Engineer: How does a small protein grip a helical surface where nonpolar side chains lie among charged and polar ones? It has to cover the former without stranding the latter away from water. The target is an RNA polymerase sigma-70 region 2 domain-containing protein from Microbacteriaceae, and the binder is a 72-residue minibinder.

Target sequence: MNLLVAGDQAAFGEIYDQLNLATFAICRHHLGTPDAVDEAMRGLWLYIWQNAAMLAGLDGSPWSIIIATAEHHAQFHARTESLAREHSVA

Starting binder: NAVPLSPAESRRHGRRFIALFEKAERTIPDPAARRDRTGAILYAFRIFVNDIDDPEVKAELKRELERLEALV

Predicted starting complex, target first:
């Protein structure tokens, strides 16, 4: 059963309901504030919504692909958060 | 440096991880697809447990995680 269909709100909602907890755990692992986690979560799921057709075409299960996407996305946000801290002045 | 959660919230999320695992075991007939789903759930659950602050909740949920890992 293909649950990843571009623009299909019901299929997207089902994927979100199944994976939001896993992606939250990943974002929480990498990020130090609730605001950063919330921002990363919003950006991640917008990306998944916008790129669902491309992601559905990749090798691997949708679960593994979305988990890997969340890991890269959270690491990107963590790198940006760290760089901003290093460049700030007291 | 994981965002802290209350013990109650950590237990609630732990129950959700367990429910997702058990649903996948019950409802996915293809062994390869089932293993992919349960593997992804356990991967995230282990990250979640490792980041728990409260040692009693961490130990409690680690026992549940290890029980599920033994089923795979």
């Amino acid at each position: 059963m293909n649950l990843l269909v571009a623009g299909d709100q019901a299929a997207f909602g089902e994927i979100y309901d199944q994976l939001n907890l896993a992606t939250f755990a990943i974002c929480r692992h990498h990020l130090g504030t609730p605001d950063a986690v919330d921002e990363a979560m919003r950006g991640l799921w917008l990306y998944i919504w916008q790129n669902a057709a491309m992601l559905a075409g990749l090798d691997g299960s949708p679960w593994s692909i979305i988990i890997a996407t969340a890991e890269h996305h959270a690491q990107f946000h963590a790198r940006t958060e760290s760089l901003a801290r290093e460049h700030s002045v007291a | 440096n994981a965002v802290p959660l209350s013990p109650a919230e950590s237990r609630r999320h732990g129950r959700r991880f367990i429910a997702l695992f058990e649903k996948a075991e019950r409802t996915i007939p293809d062994p390869a697809a089932r293993r992919d789903r349960t593997g992804a759930i356990l991967y995230a659950f282990r990250i979640f447990v490792n980041d728990i602050d409260d040692p009693e909740v961490k130990a409690e949920l680690k026992r549940e995680l290890e029980r599920l890992e033994a089923l795979v």

Analyst: The structures and binding effects here are all computed, and only experiment could confirm them. Swaps always belong to the binder, and the residues they touch belong to the target. At the start, the binder's N-terminal loop lies by target Arg28 and Pro34, its first helix covers Leu21, and its second runs from Trp63 to His29. Each round is compared with the parent sequence, the best design so far.

Engineer: The first round is D36E. Asp36, in the second helix, only grazes target Ser61.

Analyst: The modelled interface improves. Glu36 rests against Ser61 and hydrogen-bonds to it, so in this setting the extra methylene probably brings the carboxylate within reach. D36E enters the parent sequence.

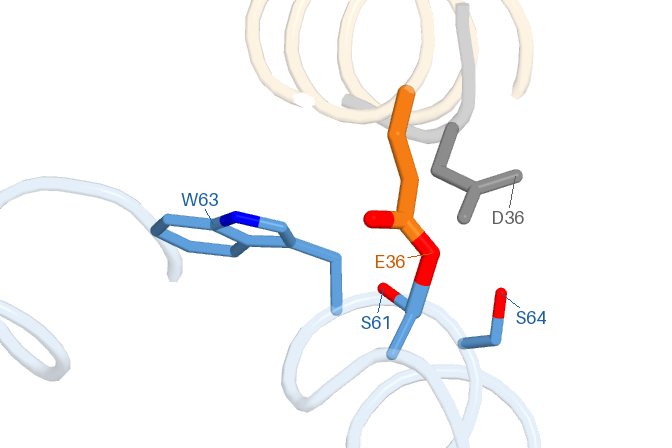
D36E beside target Ser61, Trp63 and Ser64, with the old side chain gray, the new one orange and target residues blue. Dashes in these pictures mark polar contacts in a single prediction; only those that persist from model to model count as bonds in the text.

Engineer: What about H13A/R16A/Y43H? His13 and Arg16 both lean on target Leu21, and Arg16 hydrogen-bonds to Asn20. Tyr43 lies against Ile67 and hydrogen-bonds to Glu71.

Analyst: That variant is much less likely to bind, by the model. The alanines hardly reach Leu21, and His43 keeps no lasting contact. Shorter side chains seem to give up both nonpolar cover and hydrogen bonds, though the blame cannot be divided.

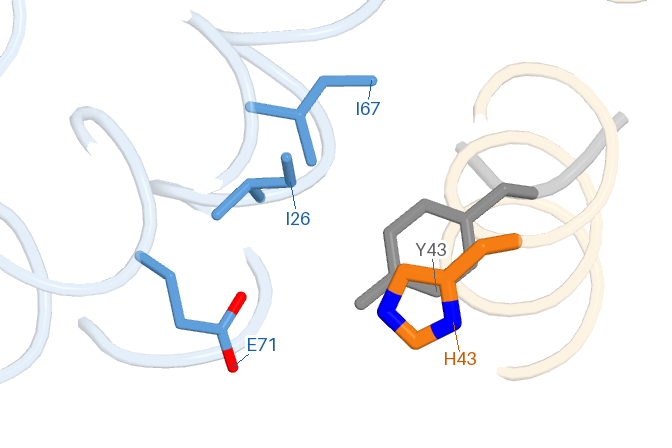
Y43H with target Ile26, Ile67 and Glu71.

Engineer: Next is V3N/R37K/A40S. Val3 touches target Gly32, Thr33 and Pro34, and its backbone hydrogen-bonds to Arg28. Arg37 rests on Trp63, while Ala40 brushes Trp63 and Ile67.

Analyst: Expected affinity is about the same, and the parent sequence stays. Asn3 keeps only Pro34, but Lys37 adds a hydrogen bond to Gln18, and both it and Ser40 meet Trp63. Gains on the helix may offset losses in the loop.

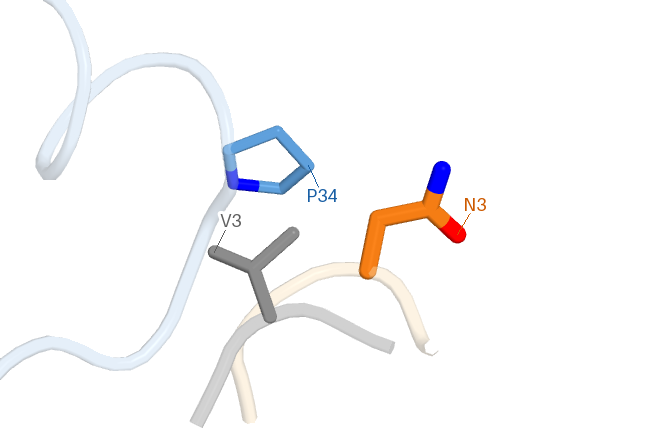
V3N near target Pro34, with the old binder laid onto the new pose.

Engineer: And N1D/L20A/D51G? Asn1 skims target Arg28, His29, Leu31 and Gly32, and Leu20 skims Gln18 and Leu21. Asp51 sits against His29 and hydrogen-bonds to it.

Analyst: The modelled interface deteriorates sharply, leaving no reliable placement for the binder. Glycine cannot make the side-chain bond to His29 and tends to loosen a helix, which makes D51G a suspect, though it is not isolated.

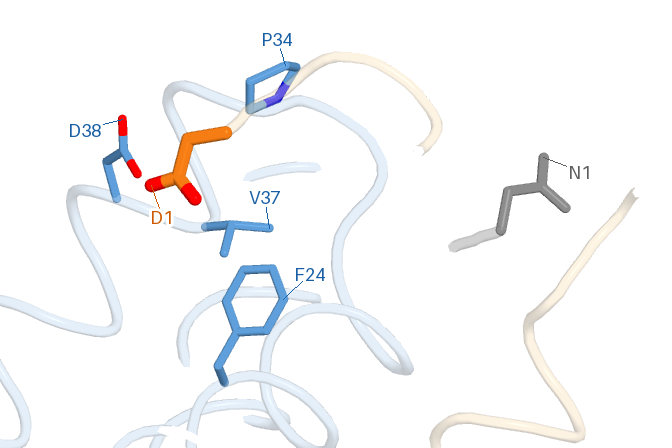
N1D with target Phe24, Pro34, Val37 and Asp38, the variant laid onto the earlier design's pose.

Engineer: What does L5K do alone? Leu5, in the N-terminal loop, lies against target Arg28.

Analyst: It is expected to reduce affinity greatly. Lys5 finds no stable partner, binder Ala2 loses Arg28, and binder Val3 loses Thr33 and its backbone bond to Arg28. Leucine probably suits the arginine's hydrocarbon stem, whereas lysine brings a like charge and may unsettle the neighboring loop.

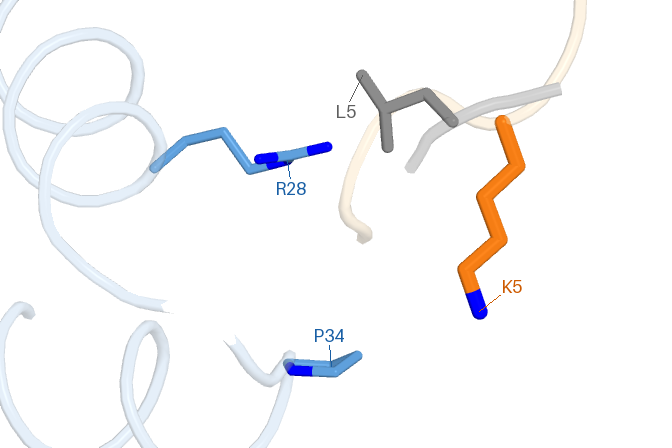
L5K with target Arg28 and Pro34.

Engineer: Then V3E/L5F/D51E. Val3 contacts target Arg28 and the stretch from Gly32 to Pro34, Leu5 meets Arg28, and Asp51 bonds to His29.

Analyst: By the model, binding becomes far less likely, and no trustworthy arrangement emerges. A charge at position 3, a ring at 5 or a longer acid at 51 could each disturb this end of the site.

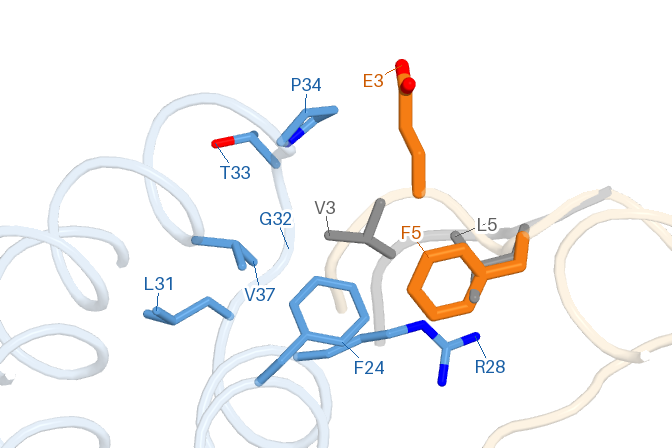
V3E/L5F with target Phe24, Arg28, Leu31, Gly32, Thr33, Pro34 and Val37, the variant laid onto the earlier design's pose.

Engineer: How about L5F/R16L/A40Q? Leu5 touches target Arg28, Arg16 engages Asn20 and Leu21, and Ala40 lightly meets Trp63 and Ile67.

Analyst: A large drop in affinity is predicted, with the binder's position uncertain. Phe5 is shared with the previous round, hinting that a ring fits poorly there, but Leu16 or the longer Gln40 could also be responsible.

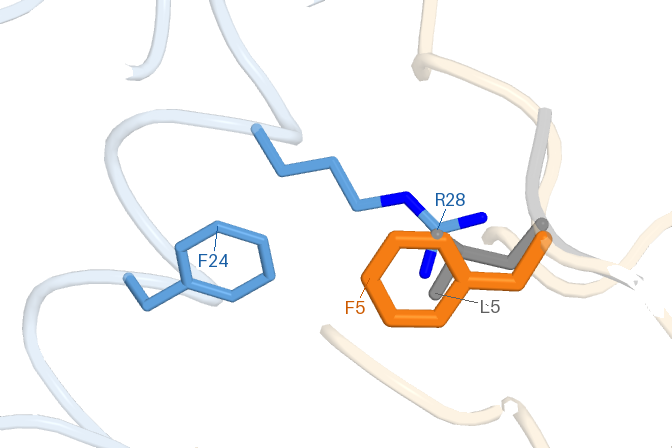
L5F with target Phe24 and Arg28.

Engineer: Consider R16F/A33D/F48Y. Arg16 bonds to target Asn20 and leans on Leu21, Ala33 has no regular partner, and Phe48 covers Ala25.

Analyst: This set is expected to enhance affinity, and all three swaps join the parent sequence. Phe16 keeps Leu21 without the Asn20 bond, Tyr48 still covers Ala25, and Asp33 makes no consistent contact. In the binder's loop, Ala2 trades Arg28 for Gly32 and Thr33, and Val3 trades Thr33 for Phe24. An aromatic face may suit Leu21, but no single swap can take the credit.

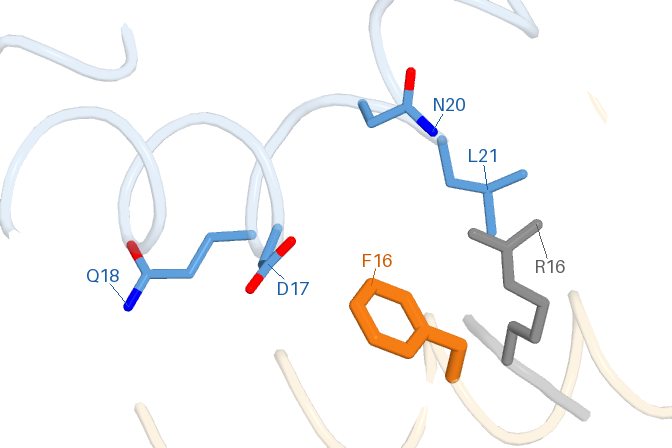
R16F with target Asp17, Gln18, Asn20 and Leu21.

Engineer: What of I47V? Ile47, in the second helix, fits against target Ala25 and His29.

Analyst: The modelled interface deteriorates. Val47 touches the same residues, but binder Ala2 loses Gly32 and binder Val3 loses its packing against Arg28. With one carbon fewer, valine plausibly fills the space less snugly.

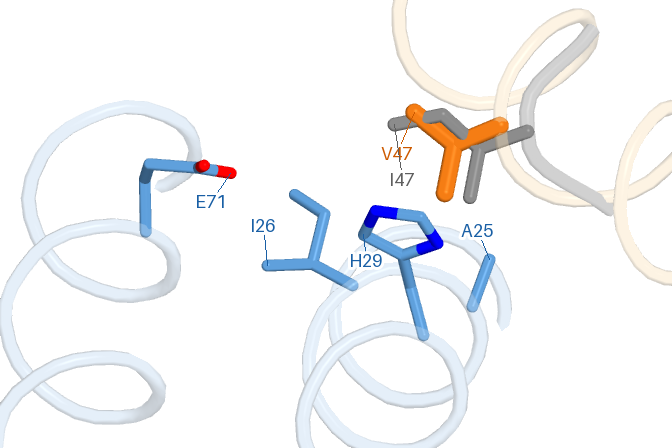
I47V with target Ala25, Ile26, His29 and Glu71.

Engineer: Now E36S/R37A/I47H. Glu36 touches target Ser61 and here hydrogen-bonds to Ser64, Arg37 rests on Trp63, and Ile47 meets Ala25 and His29.

Analyst: The model rates this binder far less likely to bind and cannot place it with confidence. Trimming the side chains near Trp63 while putting a polar ring at 47 may weaken both ends of the helix's contact.

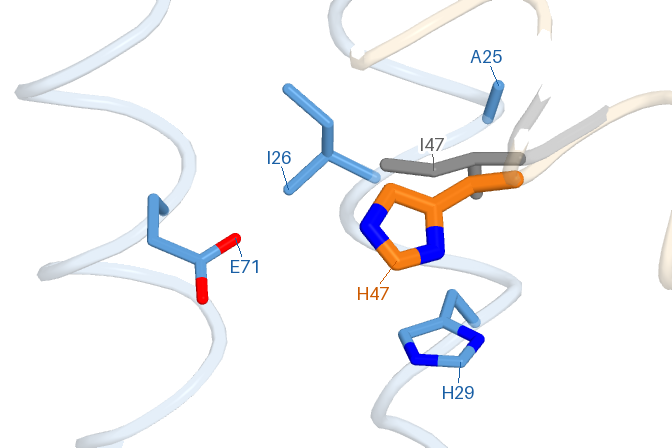
I47H with target Ala25, Ile26, His29 and Glu71.

Engineer: And I41L/I47K/Y48F? Ile41 contacts target Trp63, Ile47 contacts Ala25 and His29, and Tyr48 covers Ala25.

Analyst: Predicted affinity falls steeply, and no dependable complex forms. Leu41 and Phe48 are chemically mild changes, so I suspect the charge of Lys47 in a spot that held a hydrocarbon, although this round cannot prove it.

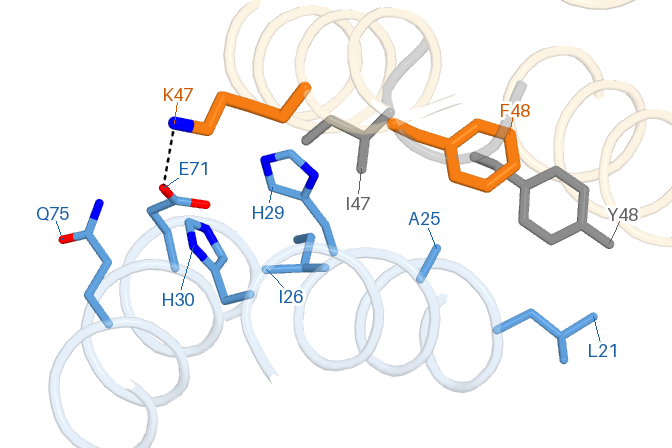
I47K/Y48F with target Leu21, Ala25, Ile26, His29, His30, Glu71 and Gln75.

Engineer: What happens with Y48N alone, replacing the ring over target Ala25?

Analyst: The modelled interface deteriorates badly. Asn48 only brushes Ala25 and Arg28. Elsewhere, binder Val3 trades Phe24 for Thr33, binder Ala2 loses Thr33, and binder His13 picks up Phe24. A small polar amide is probably a poor substitute for nonpolar bulk here.

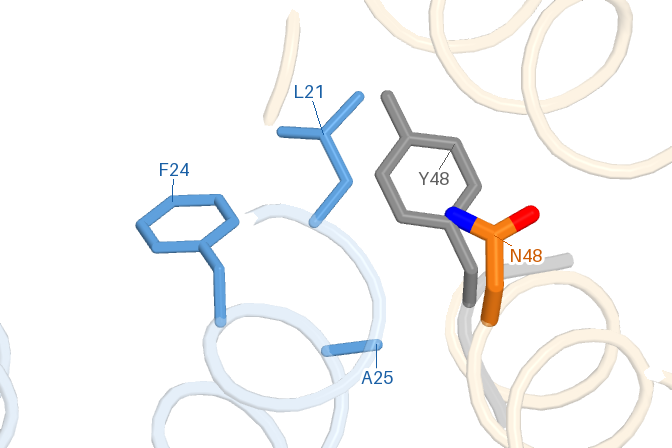
Y48N with target Leu21, Phe24 and Ala25.

Engineer: Next, D53F. Asp53, in the loop after the second helix, makes glancing contact with target Arg28.

Analyst: This one is less likely to bind, by the model. Phe53 finds no lasting partner. Even a loosely placed carboxylate may attract Arg28, and the ring gains no contact in exchange.

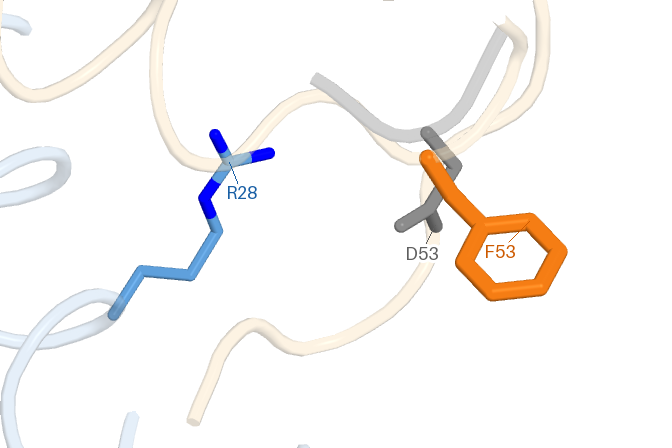
D53F with target Arg28.

Engineer: Then E36D/Y48L/A70R. Glu36 engages target Ser61 and Ser64, Tyr48 covers Ala25, and Ala70, in the third helix, has no regular contact.

Analyst: The modelled interface holds about level, so the parent sequence stands. Asp36 keeps Ser61 without the Ser64 bond, Leu48 leaves Ala25 and grazes Arg28, and Arg70 stays unengaged. The binder's loop rearranges, with Ala2 reaching His29 and Val3 pairing backbone to backbone with Arg28, which may compensate. In this company, position 48 manages with a nonpolar side chain that lacks a ring.

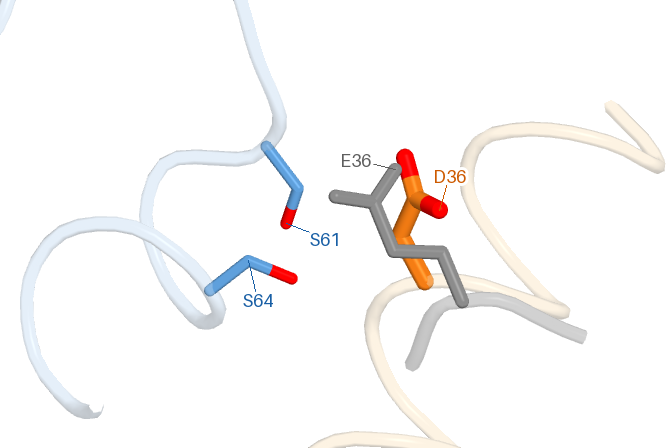
E36D with target Ser61 and Ser64.

Engineer: What about A2L/L5P/D53N? Ala2 touches target Gly32 and Thr33, Leu5 touches Phe24 and Arg28, and Asp53 skims Arg28.

Analyst: These swaps are expected to reduce affinity severely, and the binder's placement is unresolved. Proline restricts the loop, Leu2 adds bulk and Asn53 removes a charge near Arg28. Any of them could contribute.

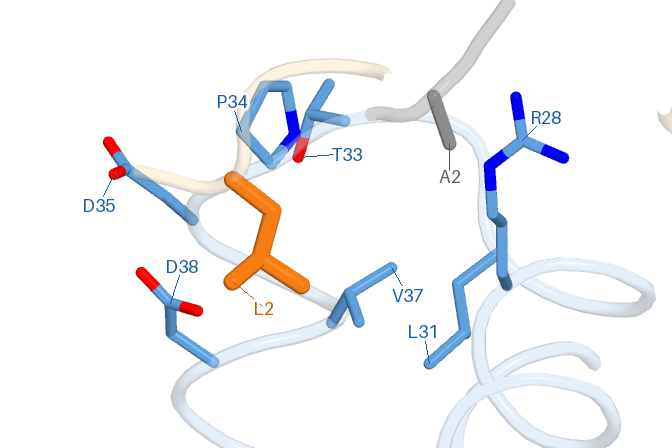
A2L with target Arg28, Leu31, Thr33, Pro34, Asp35, Val37 and Asp38, the variant laid onto the earlier design's pose.

Engineer: And V3A/I47E/Y48H? Val3 nestles among target Phe24, Arg28, Pro34 and Val37, its backbone bonded to Arg28. Ile47 meets Ala25 and His29, and Tyr48 meets Ala25.

Analyst: Binding is much less likely, by the model, with no convincing docked structure. All three swaps shrink a nonpolar contact or make it more polar, which probably costs too much at once.

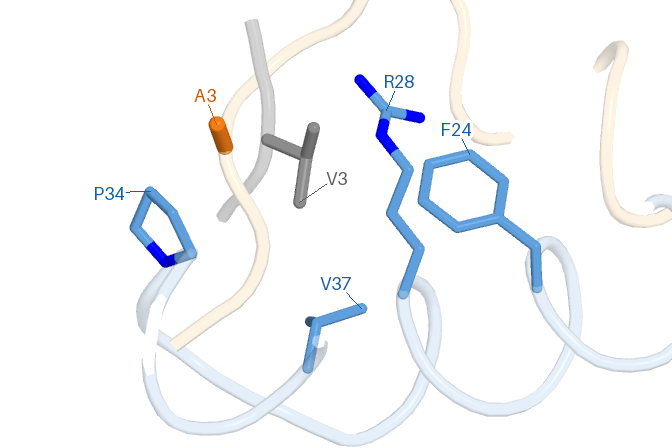
V3A with target Phe24, Arg28, Pro34 and Val37, the variant laid onto the earlier design's pose.

Engineer: How does R37L fare? Arg37, in the second helix, lies against target Trp63.

Analyst: It is expected to enhance affinity and becomes part of the parent sequence. Leu37 contacts both Trp63 and Gln18, and the pose shifts. Binder Ala2 returns from Gly32 and Thr33 to Arg28, Val3 trades Phe24 for Thr33, and His13 gains Phe24. A compact hydrocarbon likely suits the indole better than a long charged chain, though the shift may contribute too.

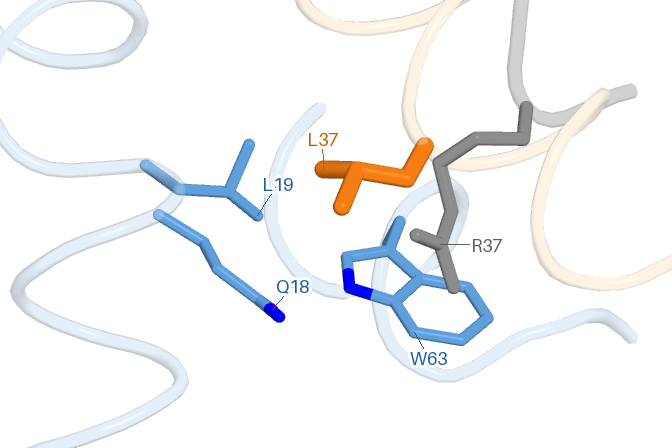
R37L with target Gln18, Leu19 and Trp63.

Engineer: Next is A40V. Ala40 now sits against target Ile67.

Analyst: Predicted affinity hardly changes, and alanine stays. Val40 reaches Trp63 as well as Ile67, so there seems to be room, but the contacts don't explain why the added packing brings no gain.

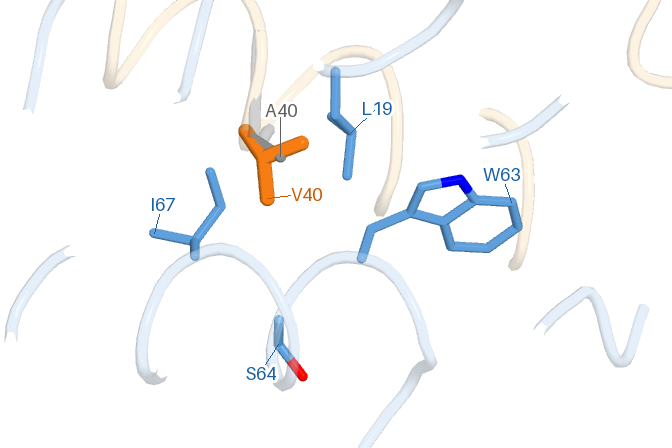
A40V with target Leu19, Trp63, Ser64 and Ile67.

Engineer: What about P7K/E36D/Y48F? Pro7, in the first helix, has no regular partner. Glu36 bonds to target Ser61 and touches Trp63, and Tyr48 covers Ala25.

Analyst: The variant is about as likely to bind, by the model, and is not carried forward. Lys7 stays unengaged, Asp36 touches Ser61 and Trp63 without the hydrogen bond, Phe48 still covers Ala25, and binder Phe17 gains Ala22. Neither the Ser61 bond nor the tyrosine hydroxyl appears essential in this combination.

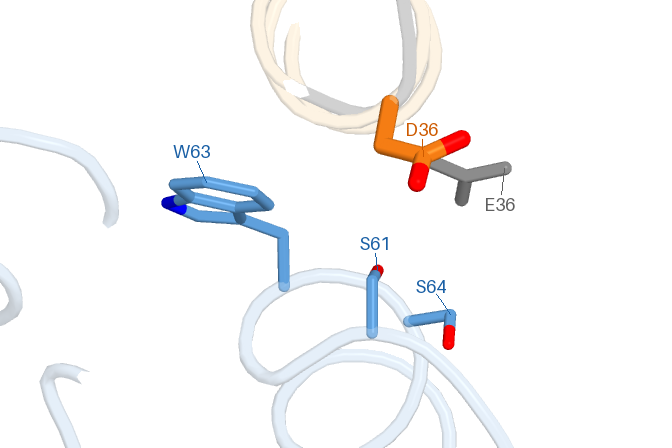
E36D with target Ser61, Trp63 and Ser64.

Engineer: Which design comes out best overall?

Analyst: The one carrying R16F/A33D/D36E/L37 in place of Arg37 together with F48Y, that is, R16F/A33D/D36E/R37L/F48Y. By the model it is far more likely to bind than the starting design, and its interface is predicted with confidence. Its Asp33 now touches target Trp63 and hydrogen-bonds to the backbone of Met1, while Phe16 is no longer among the main contacts.

Final binder: NAVPLSPAESRRHGRFFIALFEKAERTIPDPADRRELTGAILYAFRIYVNDIDDPEVKAELKRELERLEALV

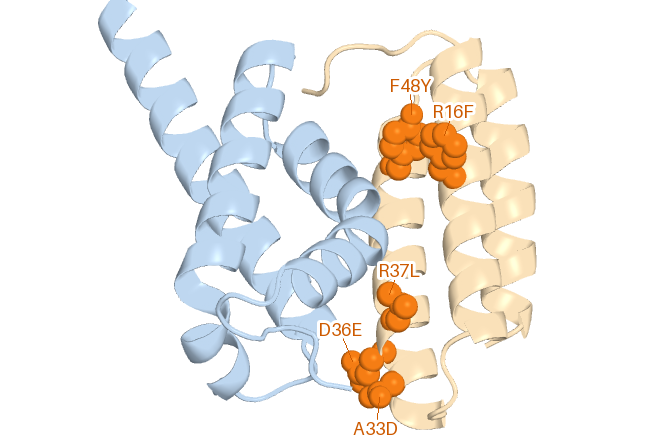
The whole final complex, with the target pale blue, the binder pale orange and side chains that differ from the start as orange spheres.

Engineer: So what does this target want from a binder?

Analyst: The predictions favor a largely nonpolar second helix edged with polar partners. That means leucine at binder position 37 against target Trp63 and Gln18, isoleucine at 47 against His29, and nonpolar bulk at 48, where tyrosine or phenylalanine covers Ala25. Alanine or valine serves at 40, by Ile67, and Ala44 meets Ala22. Glutamate at 36 reaches Ser61, although aspartate is tolerated alongside other swaps. The best design also keeps Tyr43 bonded to target Glu71 and Asp51 to His29, and covers Leu21 with its own His13, Phe17 and Leu20, though none of these is tested alone.

Around target Arg28, the predictions favor leucine at 5 and aspartate at 53, with the backbone of binder Val3 supplying a hydrogen bond. They argue against lysine at 5, a smaller side chain at 47, a small polar one at 48 and an aromatic replacement at 53. Less certainly, since the evidence comes from combined swaps, they also disfavor a ring at 5 and polar or charged residues at 47.